# Editing a minibinder against an SRPBCC family protein

The starting design is an 84-residue minibinder with three helices, set against an SRPBCC family protein from an Acidobacteriota bacterium.

Target, possibly one domain of the protein: MNDDLVIRRSRTIAAPVAEVWALMAAPANLERAHPFCRRNVVQVWPGAEARDSIEYYNGLVLNRRFRSWLDGVGYDLEIGRGSGKDAEVRWRVEPAATGALLAIEIRPDLARIRPRWPAWLRRLVLRRIIASQLGKYLDAVLQGFDHCITTGQPVRRNQFGPHPLFSPA

Starting design: QRRRMTREERFEEAMRRFEEFMERAQERMERVRRRDDDDDDDDTADEIDAIYNMVDNYLDELIEEFQEDGDGGYAEFLFFLLFD

The predicted pose of the binder on its target:
């Protein structure tokens, strides 16, 4: 039985890949573009050894540790509380017919979340509930990047709706 | 007259019910799988499907219950699922 879960969302942004990448590569970009981010503190930036933290409006803090960095293309990172890993995240940008396609994948570590549950229950409960919530999260983040890039204005708290896990109403 | 439960008390009660439900669902699944050697395969598959549907329905009702209290109870439920 396989507990792997991948949540992927994408959005076409009416801007060149270079402009989308410029935002992705800017230090503390989550403060400008992420609707649930209260604070984005950079420790090391940019590159494959980058590290930063995101504090959500509910007070949750996750640390990001970058593992790959492909200029103009994207990056891969681990995210988690403290020194732990709660998920792997992949960001990619590529050309599209009407601008650029920005895509984000999250791979939560489900085996860590509920190791004592029987696998059939874990799969049924966690995949159904968590995938929906992380999908809504990614859609809002993508809308935030689109807004920031196409209008030049920072994203406001919960601009595209609240999120029960990260930034409730 | 009964005292109304606080949001925290409603959450704790709902989580206790959820955990008891999950234990009963697992026990039922184990019984069905033990009988697999003794029973018709069509009946076993139907019982497994019924168990899955029972869990799905319970989750829908539980989520609706948390959302009726606003996002606070649902947020606690999600944190329980992810971080407990």
């Amino acid at each position: 039985m396989n507990d792997d879960l991948v949540i992927r969302r994408s959005r076409t942004i009416a801007a060149p890949v270079a402009e989308v990448w410029a935002l992705m590569a800017a230090p503390a970009n989550l403060e400008r573009a992420h609707p649930f981010c209260r604070r984005n503190v950079v420790q090391v930036w940019p590159g494959a050894e980058a590290r930063d933290s995101i504090e959500y409006y509910n007070g949750l803090v996750l640390n990001r540790r970058f593992r790959s960095w492909l200029d103009g293309v994207g990056y891969d990172l681990e995210i988690g509380r403290g020194s732990g890993k709660d998920a792997e995240v992949r960001w990619r940008v590529e050309p599209a017919a009407t601008g650029a396609l920005l895509a984000i994948e999250i791979r939560p570590d489900l085996a860590r979340i509920r190791p004592r549950w029987p696998a059939w229950l874990r799969r049924l409960v966690l995949r159904r509930i968590i995938a929906s919530q992380l999908g809504k999260y990614l859609d809002a983040v993508l809308q935030g990047f689109d807004h920031c890039i196409t209008t030049g204005q920072p994203v406001r708290r919960n601009q595209f709706g609240p999120h029960p896990l990260f930034s409730p109403a | 007259q009964r005292r109304r439960m606080t949001r925290e008390e409603r959450f704790e009660e709902a989580m206790r019910r959820f955990e008891e439900f999950m234990e009963r669902a697992q026990e039922r699944m184990e019984r069905v799988r033990r009988r697999d050697d003794d029973d018709d395969d069509d009946d076993t598959a139907d019982e497994i499907d019924a168990i899955y549907n029972m869990v799905d329905n319970y989750l829908d009702e539980l989520i609706e219950e948390f959302q009726e209290d606003g996002d606070g109870g649902y947020a606690e439920f999600l944190f329980f699922l992810l971080f407990d």

Every structure and every effect on binding here is computed, not measured.

Binder helices 1 and 2 gather around target Trp120, Leu121 and Val125, and binder Asp56 forms a salt bridge with target Arg128. Helix 3 lies against target Ile129, Gln133, Pro164 and Leu165, while the binder's tail reaches target Arg81 and Arg114.

Each step edits the parent sequence, meaning the best design so far, and is compared with it. Edited residues always belong to the binder, and the partners they touch belong to the target.

## Step 1

Met22 rests on target Leu121 and Val125, Asp56 pairs with Arg128, Asp71 grazes Ala169, and Phe80 contacts Arg114. Is the binder with Met22Phe, Asp56Ala, Asp71Met and Phe80Met predicted to be weaker or stronger?

Much weaker in the prediction, with no reliable pose. A rigid ring at 22 may crowd a space that flexible methionine fits, but any of the edits could contribute.

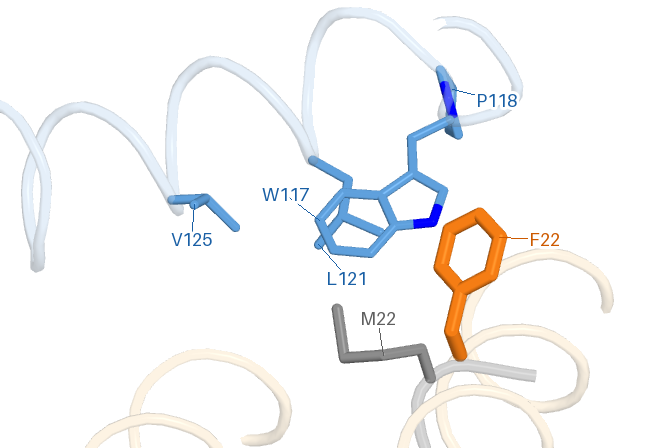
Met22Phe near target Trp117, Leu121 and Val125, with the old side chain gray, the new one orange and target residues blue. These views use one predicted model apiece and draw its polar contacts as dashes; a bond that most other predictions lack is treated as absent in the text.

## Step 2

Gln26 hydrogen-bonds to target Trp120, Leu59 touches Val125, Leu81 meets Trp117, Leu126 and Ile129, and Leu82 meets Ile113, Ile130 and Leu165. Would the Gln26Lys, Leu59Lys, Leu81His, Leu82Met variant be a stronger or a weaker candidate in the model?

Far weaker, it seems: the model cannot place it with confidence. Lysine at 59 and histidine at 81 put polar groups against a greasy surface, probably at a cost in lost hydration.

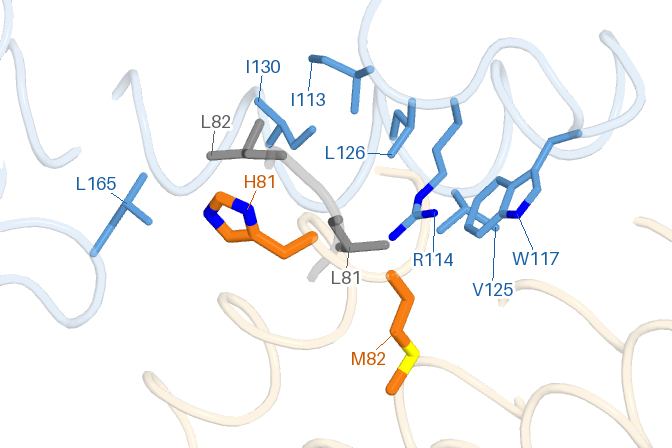
Leu82Met and Leu81His overlaid on the parent pose, near target Ile113, Trp117, Leu126 and Ile130.

## Step 3

Ala25, Gln26 and Val55 all touch target Trp120, and Phe77 leans on Ile129. Is the predicted effect of Ala25Asn, Gln26Asp, Val55Ile and Phe77Tyr on affinity enhancing, neutral or detrimental?

Strongly detrimental, by prediction, and no trustworthy complex emerges. Added bulk and a negative charge may suit the tryptophan's surroundings poorly.

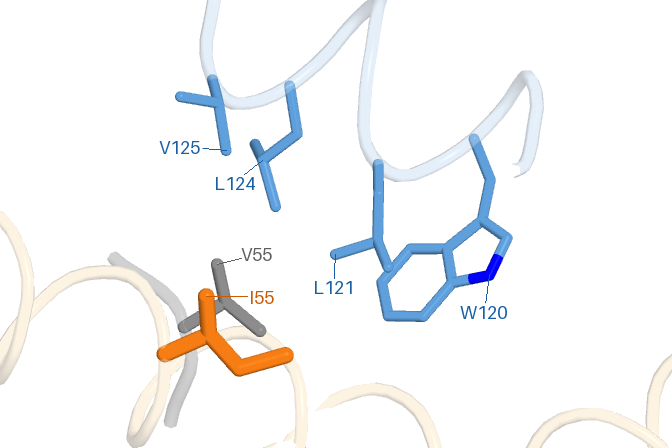
Val55Ile overlaid on the parent pose, near target Trp120, Leu121, Leu124 and Val125.

## Step 4

Val55 touches target Trp120, Leu121 and Leu124, Asp56 pairs with Arg128, Ala75 meets Pro164, and Phe80 lies against Arg114. With Val55Ala, Asp56Leu, Ala75Pro and Phe80Leu, is modelled binding weaker or stronger?

Weaker, as modelled. Leu56 reaches target Leu124 and Arg128, and Pro75 adds Pro168. However, Ala55 keeps only Trp120, Leu80 keeps only its backbone hydrogen bond to Arg114, and binder Tyr74 loses its hydrogen bond to Gln133. These losses seem to outweigh the gains, and proline may strain helix 3.

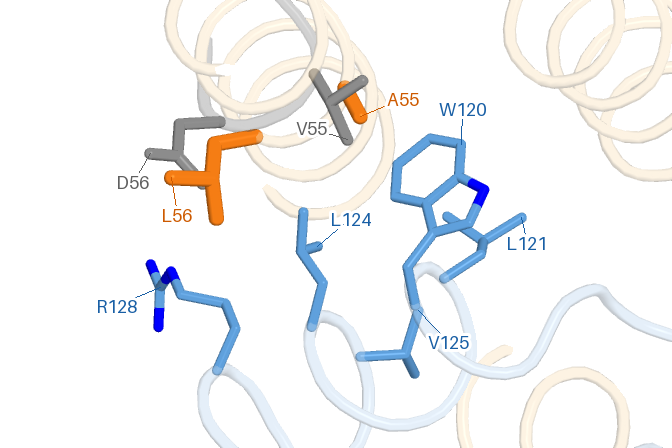
Val55Ala and Asp56Leu near target Trp120, Leu121, Leu124 and Arg128.

## Step 5

Gln26 touches target Pro118 and hydrogen-bonds to Trp120, while Phe80 lies against Arg114 with a hydrogen bond through the backbone. Would the Gln26Asn, Phe80Tyr variant be expected to bind more strongly or more weakly?

More strongly, the model suggests, so both edits enter the parent sequence. Both new residues keep the old contacts, and binder Phe83 gains packing against target Leu60 and a backbone hydrogen bond to target Arg81. The tail may be better seated, though the contacts do not reveal which edit is responsible.

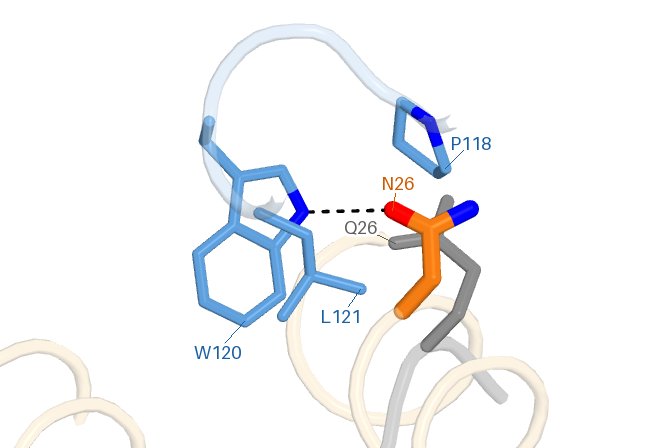
Gln26Asn near target Pro118, Trp120 and Leu121.

## Step 6

Asn26 hydrogen-bonds to target Trp120, Asp56 and Asp60 both form salt bridges with Arg128, and Phe83 touches target Leu60, Arg81 and Leu165. How would you classify the computed effect of Asn26Ile, Asp56Ala, Asp60Leu and Phe83Tyr on affinity: enhancing, neutral or detrimental?

Enhancing, as computed, and all four edits carry forward. Ile26 gives up the hydrogen bond but covers target Pro118 and Leu121. Tyr83 trades the old contacts for a backbone hydrogen bond to Arg114, and binder Leu81 gains one there too.

Both salt bridges vanish: Ala56 only brushes the target, and binder Leu60 makes no lasting contact. Nonpolar packing and backbone bonds apparently compensate. Asp56Ala also appeared in step 1, so its companions matter.

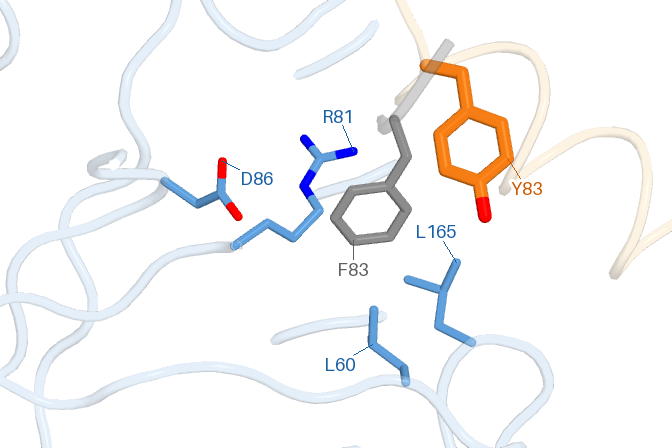
Phe83Tyr near target Leu60, Arg81, Asp86 and Leu165.

## Step 7

Ala25 and Ile51 skim target Trp120, Tyr52 rests on it, and Leu78 touches Gln133, Pro164 and Leu165. Weaker or stronger in the model: the binder with Ala25Leu, Ile51Ala, Tyr52Ala and Leu78Met?

Much weaker predicted binding, in a shifted pose. Ala52 touches target Leu124, but the other three edited residues hold no stable contact. Binder Asp49 gains a salt bridge with Arg128, while Tyr74 loses its bond to Gln133. Stripping bulk from around Trp120 may let the binder slide.

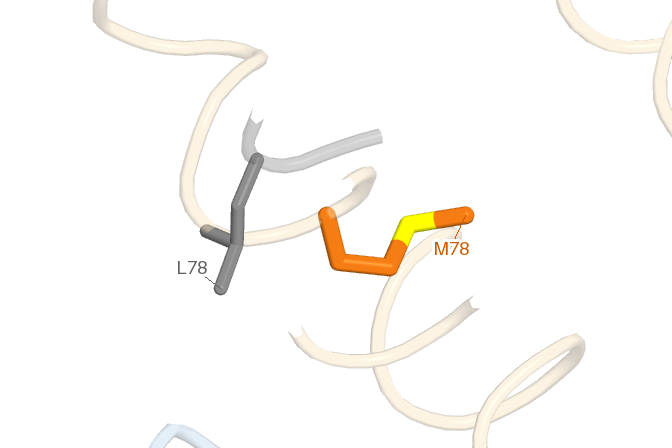
Leu78Met with the parent binder overlaid on the variant's pose and no target residues drawn.

## Step 8

Leu59 sits against target Ile129, and Asp84 just reaches Pro115. Would the Leu59Val, Asp84Met variant be a stronger or a weaker predicted binder?

Far weaker, it appears, without a dependable pose. Valine is shorter and less comfortable in a helix than leucine, which may matter at 59. Removing an acidic side chain near target Arg114 could also contribute.

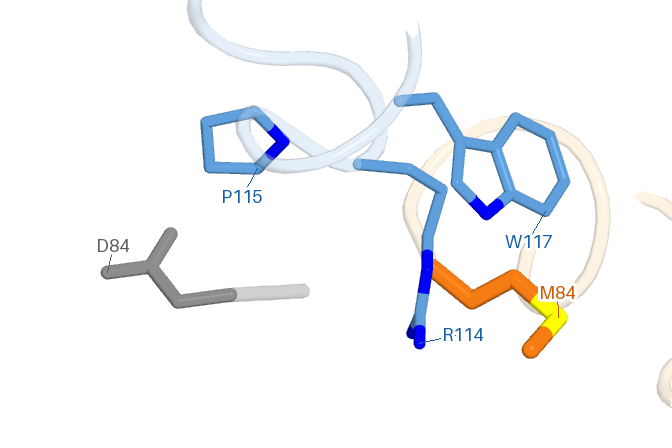
Asp84Met overlaid on the parent pose, near target Arg114, Pro115 and Trp117.

## Step 9

Ile51 grazes target Trp120, Tyr52 lies against it, and Tyr80 and Tyr83 make backbone hydrogen bonds to Arg114. Are Ile51Trp, Tyr52Leu, Tyr80Gln and Tyr83Asp expected to be enhancing, neutral or detrimental for affinity?

Severely detrimental in the prediction, which settles on no convincing arrangement. Three tyrosines go at once, and their broad rings may be hard to replace against tryptophan and arginine.

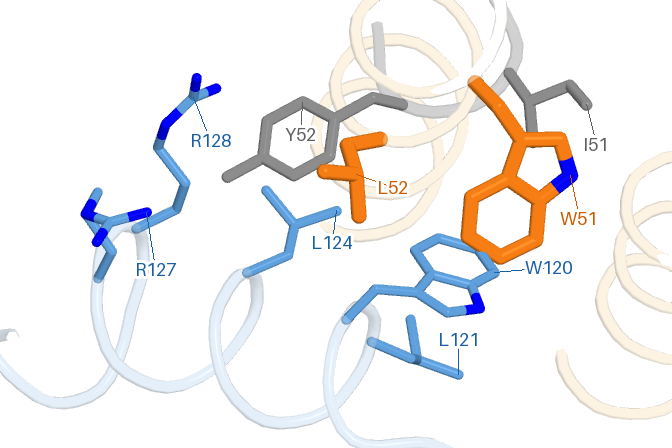
Tyr52Leu and Ile51Trp overlaid on the parent pose, near target Trp120, Leu124 and Arg128.

## Step 10

Met29 touches target Trp120, Leu78 meets Gln133, Pro164 and Leu165, Tyr80 contacts Arg114, and Leu82 meets Ile130 and Leu165. Is the binder with Met29Leu, Leu78Glu, Tyr80Phe and Leu82Val modelled as weaker or stronger?

Much weaker as modelled, with its placement uncertain. Glutamate at 78 brings charge into a largely nonpolar contact, and valine at 82 shortens the reach, so either is a plausible cause.

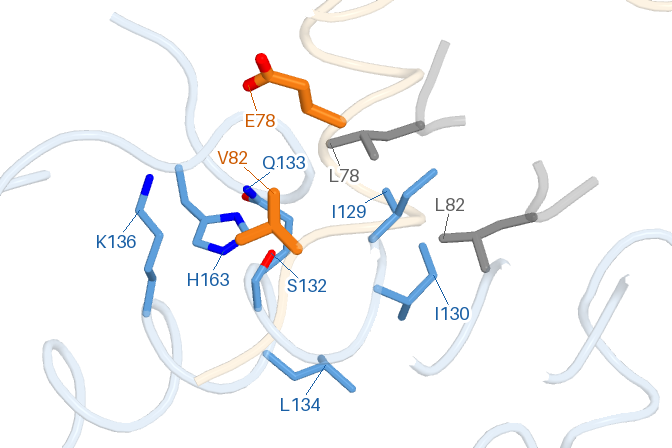
Leu82Val and Leu78Glu overlaid on the parent pose, near target Ile129, Ile130 and Gln133.

## Step 11

Met22 touches target Trp117 and Leu121, while Tyr74 hydrogen-bonds to Gln133 and rests on Pro164. Would the Met22Val, Tyr74Val variant be a stronger or a weaker candidate by prediction?

Far weaker, it seems, and no credible pose is found. Both side chains shrink, probably leaving gaps, and valine has no hydroxyl to offer target Gln133.

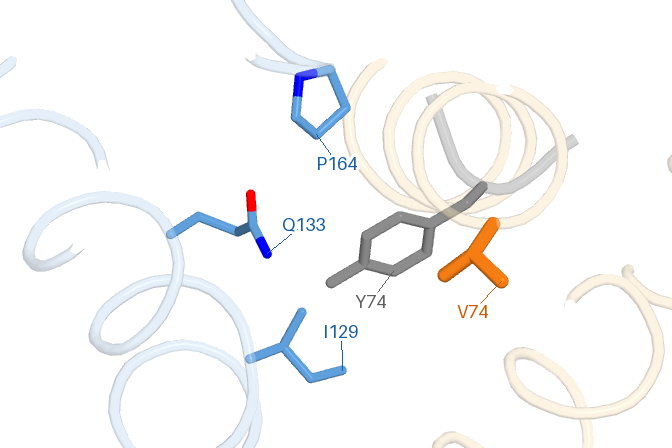
Tyr74Val overlaid on the parent pose, near target Ile129, Gln133 and Pro164.

## Step 12

Ala56 brushes target Leu124 and Arg128, Tyr74 holds Gln133 and Pro164, Phe79 touches Leu165, and Leu82 meets Ile130 and Leu165. Is the modelled effect of Ala56Phe, Tyr74Ser, Phe79Gln and Leu82Trp on affinity enhancing, neutral or detrimental?

Heavily detrimental in the model, and the binder moves. Phe56 reaches target Arg128 and Ile129, Ser74 bonds to the Pro164 backbone, Gln79 touches Arg81, and Trp82 meets Arg81, Ile113 and Ile130. Yet binder Ala75 leaves Pro164 and Leu78 leaves Gln133. The new contacts seem a poor exchange for helix 3's original seating.

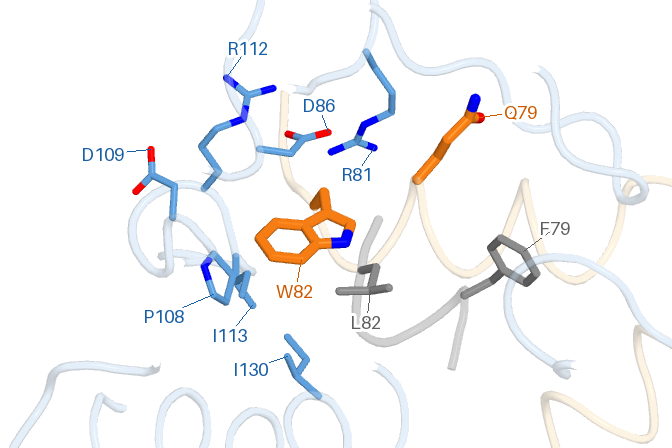
Leu82Trp and Phe79Gln near target Arg81, Arg112, Ile113 and Ile130.

## Step 13

Ile63 touches target Ile129, Tyr74 holds Gln133 and Pro164, Phe79 meets Leu165, and Tyr80 contacts Arg114. Should predicted binding be weaker or stronger with Ile63Leu, Tyr74Ser, Phe79Ile and Tyr80Arg?

Much weaker, by prediction, with the binder displaced. Leu63, Ser74 and Arg80 make only glancing contacts, and Ile79 turns to target Arg81. Three aromatic rings are gone, which probably loosens helix 3, and arginine at 80 may be repelled by target Arg114.

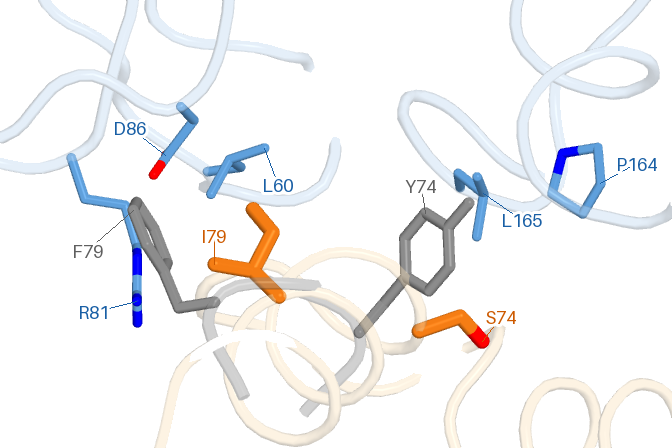
Tyr74Ser and Phe79Ile with the parent binder overlaid on the variant's pose, near target Arg81, Pro164 and Leu165.

## Step 14

Phe18 touches target Trp117, Met29 touches Trp120, Leu78 meets Gln133, Pro164 and Leu165, and Leu81 meets Trp117, Val125 and Ile129. Would the Phe18Trp, Met29Gln, Leu78Gln, Leu81Ser variant be expected to make a stronger or a weaker binder?

Far weaker, the prediction suggests, with no well-defined complex. Three nonpolar side chains turn polar, probably leaving the target's hydrophobic surface poorly covered.

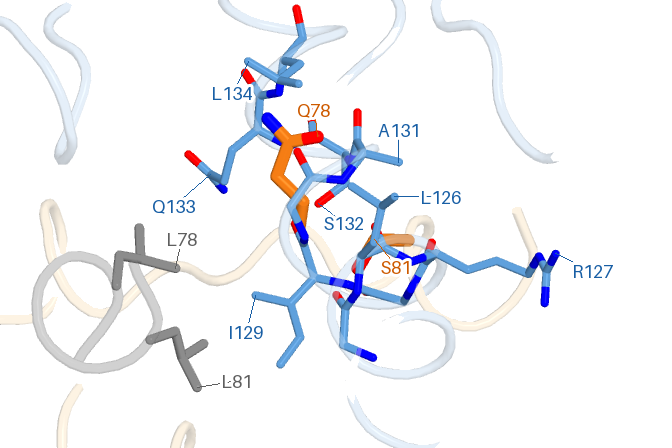
Leu81Ser and Leu78Gln overlaid on the parent pose, near target Val125, Ile129 and Gln133.

## Step 15

Met22 touches target Trp117 and Leu121, Val55 meets Trp120 and Leu124, Leu81 meets Trp117, Val125 and Ile129, and Leu82 meets Ile130 and Leu165. Enhancing, neutral or detrimental: what is the predicted effect of Met22Ala, Val55Tyr, Leu81Met and Leu82Val on affinity?

Strongly detrimental, as computed, and the pose is unreliable. These side chains remain largely nonpolar, so shape is the likelier problem: possible gaps at 22 and 82, and crowding at 55.

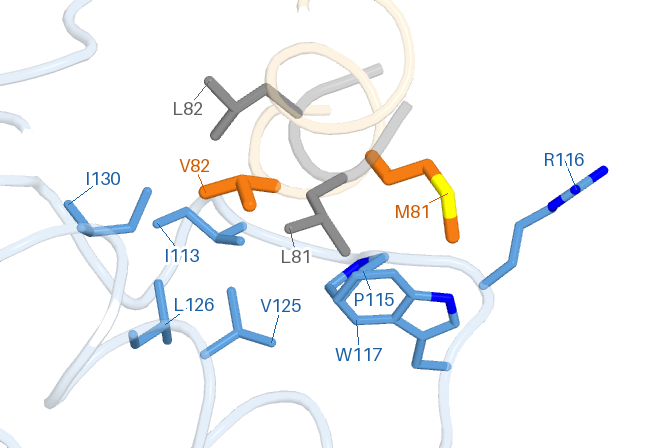
Leu82Val and Leu81Met near target Ile113, Trp117, Val125 and Ile130.

## Step 16

Met29 rests on target Trp120, and Ile63 on Ile129. Is the binder with Met29Ile and Ile63Val predicted to be weaker or stronger?

Much weaker in the model, which finds no secure placement. Valine may fall short of target Ile129, but the known contacts hardly explain so large an effect from such mild edits.

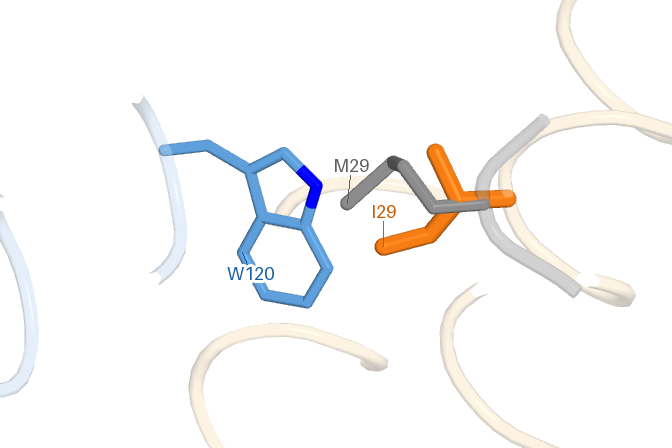
Met29Ile overlaid on the parent pose, beside target Trp120.

## Step 17

Met22 touches target Trp117 and Leu121, Met29 touches Trp120, Ile63 meets Ile129, and Gly70 has no lasting partner. Would the Met22Leu, Met29Ile, Ile63Gln, Gly70Asn variant be a stronger or a weaker candidate in the model?

Stronger, it seems, and all four edits are kept. Leu22, Ile29 and Gln63 retain their positions' partners, and Asn70 stays off the target. Binder Tyr80 gains Trp117 and Leu82 gains Ile113, although Phe18 leaves Trp117, Ile26 leaves Leu121, and Leu81 loses its backbone bond to Arg114.

Leucine may offer a fit at 22 that phenylalanine, valine and alanine lack, but no edit is isolated. Met29Ile is tolerated here, which casts some suspicion on Ile63Val in step 16.

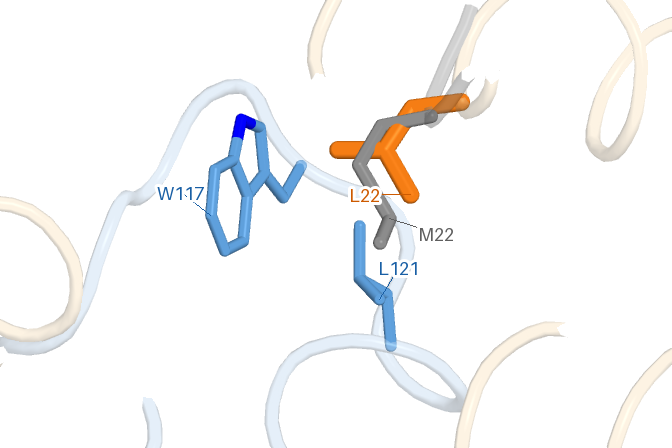
Met22Leu near target Trp117 and Leu121.

## What this target favors

The best design combines steps 5, 6 and 17. It is predicted to bind far better than the start, with a confidently modelled interface.

Final design: QRRRMTREERFEEAMRRFEEFLERAIERIERVRRRDDDDDDDDTADEIDAIYNMVANYLLELQEEFQEDNDGGYAEFLFYLLYD

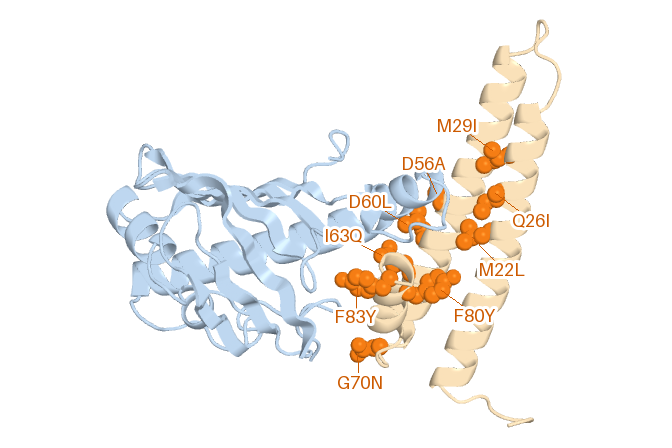
The whole final complex, with the target pale blue, the binder pale orange and side chains that differ from the start as orange spheres.

The predictions favor closely fitted nonpolar cover for the target's surface from Trp117 to Ile130. Binder Leu22 covers Trp117 and Leu121, Ile26 covers Pro118, and Ile29, Tyr52 and Val55 surround Trp120. Ala56 meets Leu124, and Leu59 spans Leu124, Val125 and Ile129. Glutamine serves at 63, and salt bridges to target Arg128 appear dispensable.

On helix 3, the predictions favor leucine at 78, 81 and 82, tyrosine at 74 for target Gln133 and Pro164, and phenylalanine at 79 for Leu165. Binder Tyr80 and Tyr83 hold target Arg114 through backbone hydrogen bonds, and Asp84 adds a salt bridge.

Since edits always come in groups, the cautions are inferences. The predictions disfavor polar or charged side chains at binder positions 59, 78 and 81, small ones at 22 and 74, resizing at 55 or 82, and loss of the aromatic rings at 52, 79 and 80.